Changing an antibody against DNA polymerase III subunit chi

The target is DNA polymerase III subunit chi from Gammaproteobacteria: MNQGCFYLLPDHAGPDAPEQLACRLATDAYRQGLGVFIHTRDQAQAEALDELLWQQSPDSFVAHNLQGEGPRQGAPVVIGWQAPHQGRPLLINLAPQAPAFARRFNRLLDFVPPDEAGKQLARERFKAYRQAGVELTTAPAPSQTEDA

The starting antibody Fv, with heavy and light chains each numbered sequentially: VH: EVQLQESGPSLVKPSQTLSLTCSVTGDSVTRIRWSWIRKFPGNKLEYMGYISLSGKAYYHPSLKSRISITRDTSKNQHYLQLSSVTTEDTATYYCANYYLDYWGEGTLVTVSA VL: DIVLTQSPATLSVTPGDSVSLSCRASQSIGKGIHWYQQKSHESPRLLIKYANMLESGIPSRFSGSGSGTDFTLSINSVETEDFGMYFCQQQMHRLMTFGGGTKLEIK

Computed backbone of the complex, before any changes:
Amino acid sequence: MNQGCFYLLPDHAGPDAPEQLACRLATDAYRQGLGVFIHTRDQAQAEALDELLWQQSPDSFVAHNLQGEGPRQGAPVVIGWQAPHQGRPLLINLAPQAPAFARRFNRLLDFVPPDEAGKQLARERFKAYRQAGVELTTAPAPSQTEDA
Amino acid sequence: EVQLQESGPSLVKPSQTLSLTCSVTGDSVTRIRWSWIRKFPGNKLEYMGYISLSGKAYYHPSLKSRISITRDTSKNQHYLQLSSVTTEDTATYYCANYYLDYWGEGTLVTVSA
Amino acid sequence: DIVLTQSPATLSVTPGDSVSLSCRASQSIGKGIHWYQQKSHESPRLLIKYANMLESGIPSRFSGSGSGTDFTLSINSVETEDFGMYFCQQQMHRLMTFGGGTKLEIK
């Protein structure tokens, strides 16, 4: 059974909150030994996530590469804006549309931003995932200022 | 199958600009990030910098005032320029992908009067 | 500014010996270390990525271990084709650095 969770971002969340939370979730999954695909809307967002992962403290190292780069077996965390060739257990979606390949993943994570336009897009993604047979829950996003 | 080939002069005079070309076959120069690395006499490797997917370049701080990495998408090539060279820049120069898992054959550049 | 210190500088062994090569980082880099082999007149060849992930096509006698600041490349039963230079390389930051290398030579 494919399962998914939408994290509800707080009303005061900044415009980069989904990206910052995605990096934390990927770091947590990496530490648990889970492979991750982070799906981005475009190349620019993928490069921004690559930069955010590098800027983390040394104790938060995450082995990662951009989709299509790196060795044949790849890194445990891959960031890309196109359908992946290789499967991984966890999808983290940052794109505005539900990816057609979401059913290929055992679990997926998605986000509900605080603005109304973003909430509308998230409702459309939620509907698309449910129509694809994904079992969905929602949860409040953990506080970014209280994460230490 | 991706292949990388460095080309350029094997001898450069001090104070001139070293210019090298990396020709990419089997892939697009815009699909991934590309790096330049050099190996000095005595087997010391130095990472010089890379060009990103958008075409922005990032350089090792020790070279930042002298180095330029660029690309030409129509020729499927990327380039290294190193200005104001000295004999200490004598090295074998390699191009590679960003993650350094495949490399060109390398080209020896000697800086001598 | 991450400095990688490799030791020993030279290691003389007989084929069949098992060896360990050391790489120490000046600060913690997690598992952000890669290992390369370079033989005379050849380009560097990736052996191990992210401390312990063996690259496709590399013989299983090669392995890597470590996390944080201390890393080891191990070769179980050295073969004649294994002699050459070995480099560690860090990828904790976008601008990488290399260790000074260990020369593995026949005794």

All structures and outcomes here come from computation, and none has been measured.

Problem: What happens when heavy Arg31→Ser (CDR-H1), heavy Ser52→Asn (CDR-H2) and light Met92→Leu (CDR-L3) are combined?

Solution: Predicted affinity falls. In the parent sequence, heavy Arg31 hydrogen-bonds to the target's Gly68 backbone, heavy Ser52 grazes target Glu47, and light Met92 rests against target Pro58 and Phe61. The mutant cannot be placed reliably, and no single change can be blamed.

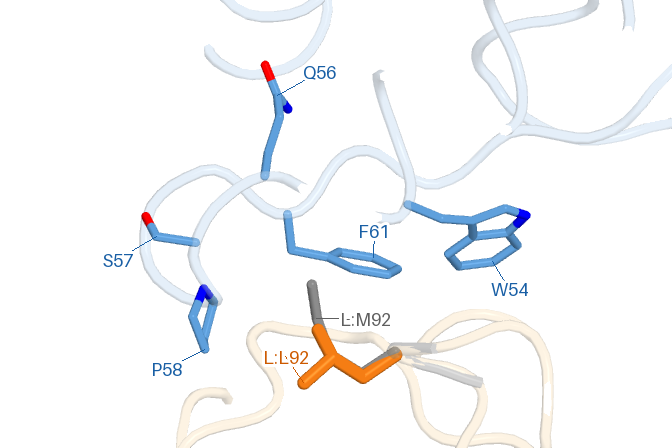
Light Met92→Leu near target Pro58 and Phe61, with the old side chain gray, the new one orange and target residues blue. Each close-up shows one of several predicted models, with close polar atoms joined by dashes; the text counts only contacts that most of the models share.

Problem: How does heavy Arg33→Ala, in CDR-H1, fare?

Solution: The calculation disfavors it. Arginine forms salt bridges with target Asp50 and Glu69 and lies against target Leu66. The mutant's binding position is uncertain, but alanine probably lacks the reach and charge this acidic patch suits.

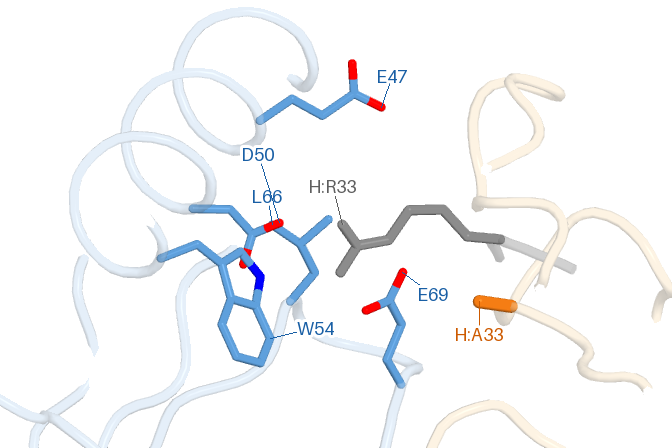
Heavy Arg33→Ala near target Asp50, Leu66 and Glu69.

Problem: What about heavy Ser54→Arg (CDR-H2), heavy Tyr99→Phe (CDR-H3) and light Tyr50→Leu (CDR-L2) together?

Solution: The modelled interaction gets weaker. Heavy Ser54 only brushes target Gln43 and Glu47, while heavy Tyr99 and light Tyr50 hydrogen-bond to the backbone of target Leu66 and His64, respectively. Both tyrosine hydroxyls disappear, but with three changes and no dependable structure, the cause stays open.

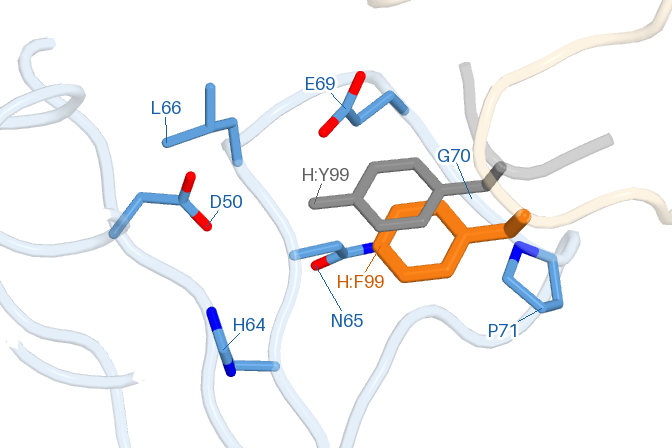
Heavy Tyr99→Phe near target Asn65, Leu66, Glu69 and Gly70.

Problem: What does light Tyr50→Trp do?

Solution: Predicted affinity holds about steady. Tryptophan keeps tyrosine's packing against target Phe61 and Ala63 but loses the Ala75 contact and the His64 backbone bond. An aromatic face may matter more here than that bond. Tyrosine stays.

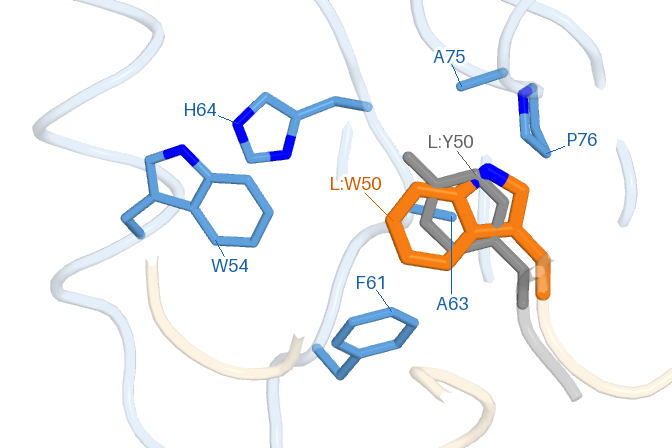
Light Tyr50→Trp near target Phe61, Ala63, His64 and Ala75.

Problem: How does the calculation treat heavy Tyr98→Leu, in CDR-H3?

Solution: It favors the change. Tyrosine hardly reaches Trp54, on a target helix, whereas leucine packs against it. The smaller, branched side chain seems to fit the indole ring better. This mutant becomes the parent sequence.

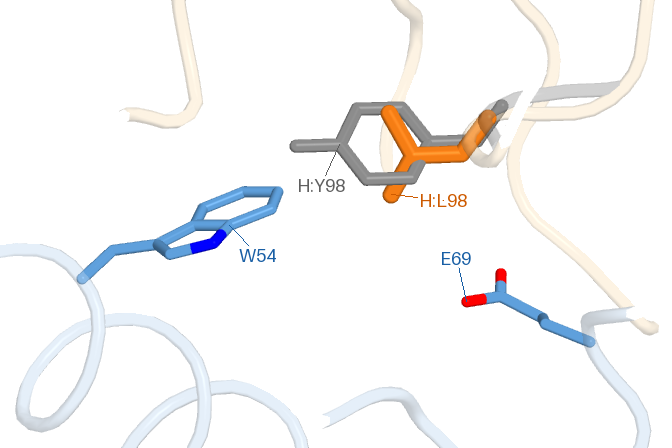
Heavy Tyr98→Leu near target Trp54 and Glu69.

Problem: What follows from light Met92→Arg?

Solution: The modelled interaction is essentially unchanged. Arginine gives up methionine's contact with target Pro58, keeps Phe61, and hydrogen-bonds to the backbone of target Trp54, Gln56 and Ser57. Light Lys31 also meets target Phe61. The cost of stripping water from a charged group may offset these gains, and methionine stays.

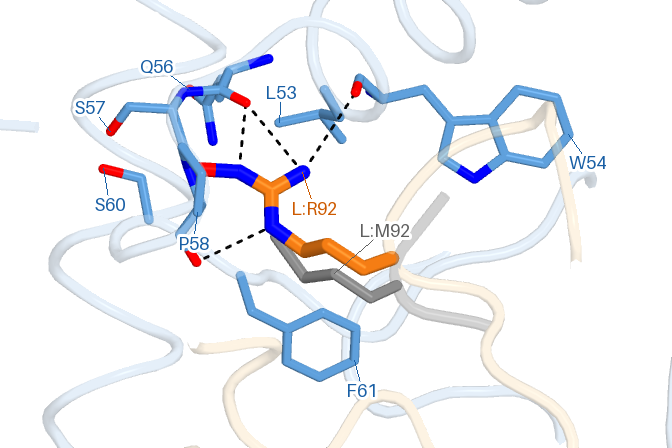
Light Met92→Arg near target Trp54, Gln56, Ser57 and Phe61.

Problem: Does light Ser56→Val, in CDR-L2, shift the prediction?

Solution: Predicted affinity scarcely moves. Serine's hydrogen bond to target Arg72 gives way to valine packing on neighboring Gln73, apparently an even trade along this loop. Serine is retained.

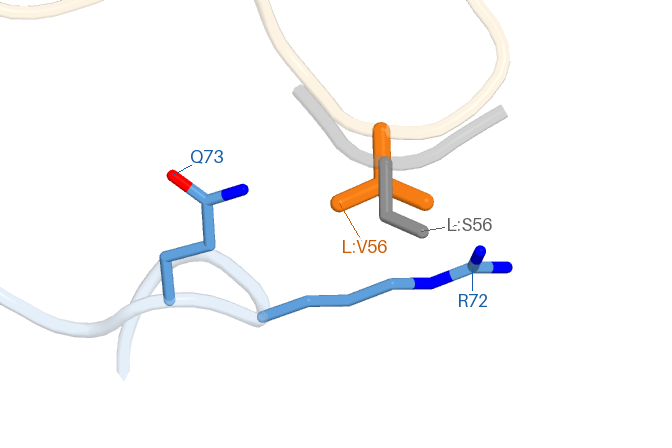
Light Ser56→Val near target Arg72 and Gln73.

Problem: What is the effect of light Arg94→Leu, in CDR-L3?

Solution: Predicted affinity drops. Arginine makes a salt bridge with target Glu51 and leans on target Trp54. Leucine loses both and merely touches Glu51, likely leaving that carboxylate without a charged partner.

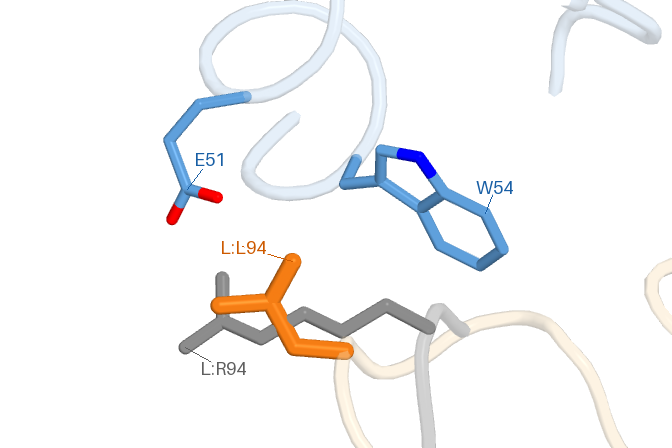
Light Arg94→Leu near target Glu51 and Trp54.

Problem: How does light Gly32→Met, in CDR-L1, turn out?

Solution: The modelled interaction gets much weaker. Glycine makes only glancing contact with target Phe61, and the mutant has no trustworthy bound structure. Methionine may crowd the target or distort a loop that relies on glycine's flexibility.

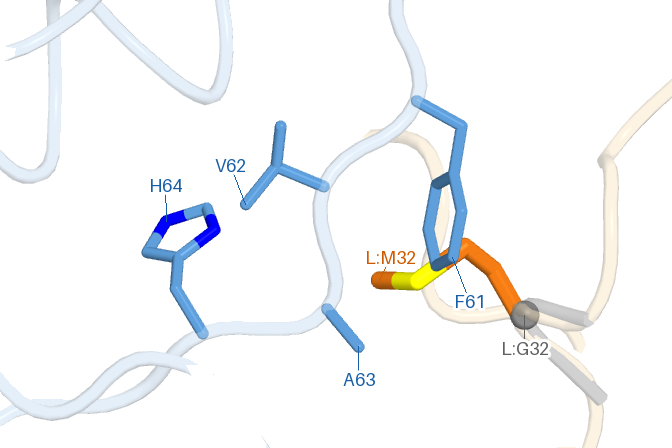
Light Gly32→Met, overlaid on the parent sequence's pose, near target Phe61, Ala63 and His64.

Problem: What does the calculation make of light Ser56→His?

Solution: It shows no real preference. Histidine preserves serine's hydrogen bond to target Arg72 and adds packing against it. With valine also neutral, this position looks tolerant, and serine remains.

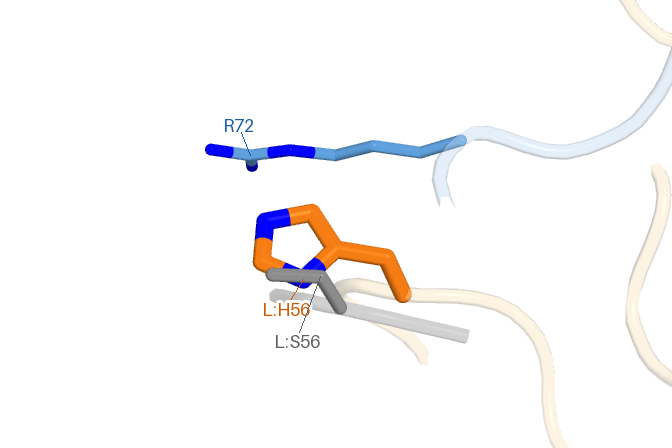
Light Ser56→His near target Arg72.

Problem: What comes of light Ser28→Glu, in CDR-L1?

Solution: Predicted affinity stays level. Both side chains just skim target Pro58, so the added charge probably faces water. The change is not kept.

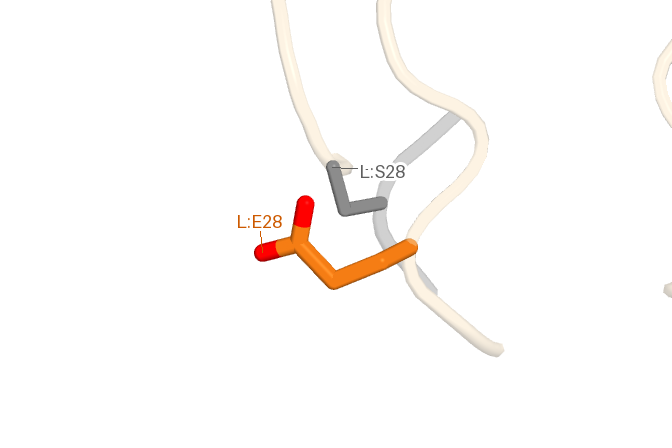
Light Ser28→Glu, with no target residue close enough to be drawn.

Problem: How does heavy Asp101→Ser, in CDR-H3, compare?

Solution: The modelled interaction is about as strong as before. Aspartate packs against target Gly70, while serine hydrogen-bonds to its backbone and touches Pro71. Heavy Tyr99 gains a hydrogen bond to target Asp50, and light Lys31 reaches target Phe61. These contacts do not explain the flat result, and aspartate stays.

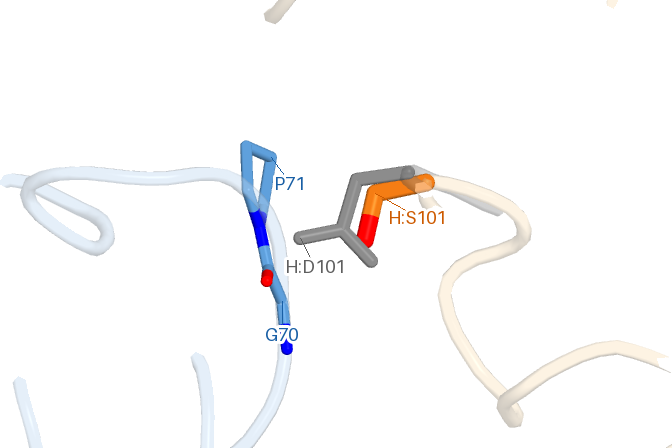
Heavy Asp101→Ser near target Gly70 and Pro71.

Problem: What happens with light Gly30→Leu (CDR-L1), light Lys49→Gln (framework) and light Met92→Leu together?

Solution: Predicted affinity falls sharply. In the parent sequence, light Gly30 grazes target Phe61, light Lys49 brushes target Arg72 and Gln73, and light Met92 packs against target Pro58 and Phe61. The mutant finds no convincing position. Bulk in place of glycine is one suspect, but leucine at light 92 also appears in an earlier disfavored mutant, and no change is isolated.

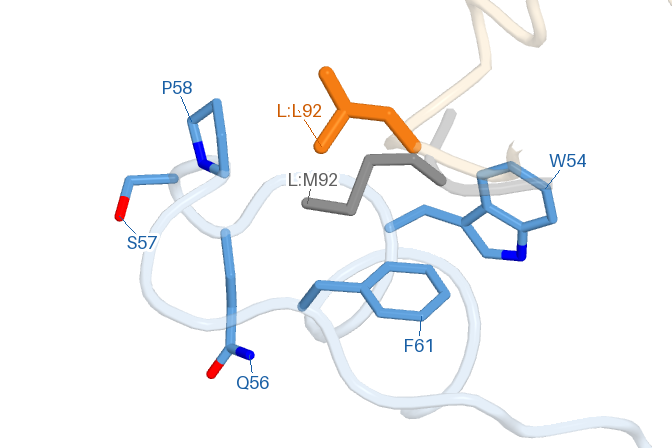
Light Met92→Leu near target Trp54, Pro58 and Phe61.

Problem: Where does light Lys49→Leu lead on its own?

Solution: Predicted affinity rises. Lysine, which touches target Pro71 in the starting design, only skirts Arg72 and Gln73 in the current parent sequence. Leucine packs against Pro71, plausibly helping by covering the nonpolar ring and removing a positive charge near Arg72. It joins heavy Leu98 in the parent sequence.

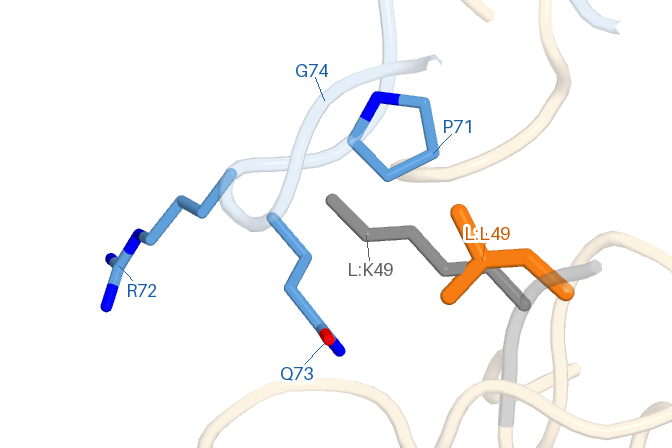
Light Lys49→Leu near target Pro71, Arg72 and Gln73.

Problem: What do heavy Ile32→Thr (CDR-H1), heavy Tyr99→Asp and light Met92→Arg do together?

Solution: The modelled interaction gets stronger, and all three are kept. Heavy Thr32 trades isoleucine's packing on target Glu69 for a hydrogen bond to the Gly68 backbone. Heavy Asp99 drops tyrosine's contacts with target Asn65, Leu66 and Glu69 and lies against Gly70 and Pro71. Light Arg92 again bonds to the backbone of target Trp54, Gln56 and Ser57.

Neighbors shift too. Heavy Arg31 loses its bond to target Gly68, heavy Arg33 leaves target Asp50 and Leu66 but bonds to the Glu69 backbone, and heavy Leu53 engages target Gly68 and Glu69. Light Met92→Arg was neutral alone in an earlier parent sequence, and the credit here cannot be divided.

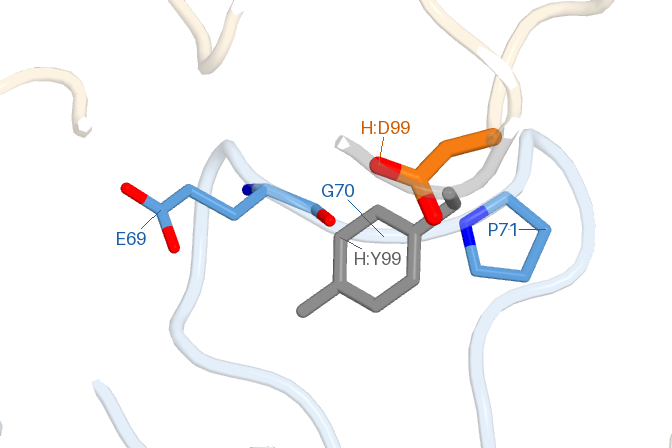
Heavy Tyr99→Asp, with the two binders superimposed, near target Glu69, Gly70 and Pro71.

The best design carries heavy Ile32→Thr, Tyr98→Leu and Tyr99→Asp with light Lys49→Leu and Met92→Arg. Its predicted affinity is far above the start's, and its interface is modelled with confidence: VH: EVQLQESGPSLVKPSQTLSLTCSVTGDSVTRTRWSWIRKFPGNKLEYMGYISLSGKAYYHPSLKSRISITRDTSKNQHYLQLSSVTTEDTATYYCANLDLDYWGEGTLVTVSA VL: DIVLTQSPATLSVTPGDSVSLSCRASQSIGKGIHWYQQKSHESPRLLILYANMLESGIPSRFSGSGSGTDFTLSINSVETEDFGMYFCQQQRHRLMTFGGGTKLEIK

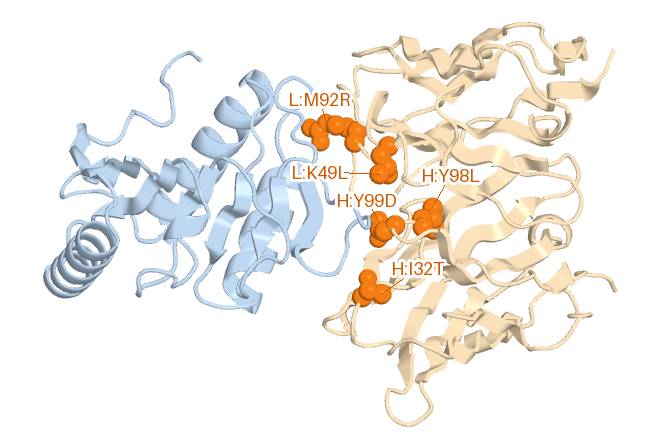
The final complex, with the target pale blue, the binder pale orange and side chains that differ from the start as orange spheres.

So what does this target want? On its acidic helix, the predictions favor a long positive side chain at light 94, where arginine ends up pairing with target Asp50 and Glu51 and leaning on Trp54. Leucine is preferred to tyrosine at heavy 98, although its Trp54 contact is not evident in the final model. Around target Phe61, an aromatic ring suits light 50, and light Arg92 can bond to the nearby target backbone.

Along the target loop from Gly68 to Gln73, the predictions favor arginine at heavy 33 beside Glu69 and a nonpolar leucine at light 49 against Pro71. Heavy Thr32 and Asp99 fit here as part of a combination, while heavy Leu53, Leu100 and Tyr102 and light Glu55 also hold the loop.

The calculation disfavors trading heavy Arg33 or light Arg94 for the nonpolar residues tried, and strongly disfavors methionine in place of light Gly32. Leucine at light 30 or 92 deserves caution, though each was tested only in combination. The changes at light 28, light 56 and heavy 101 bring no predicted gain, even where they add contacts.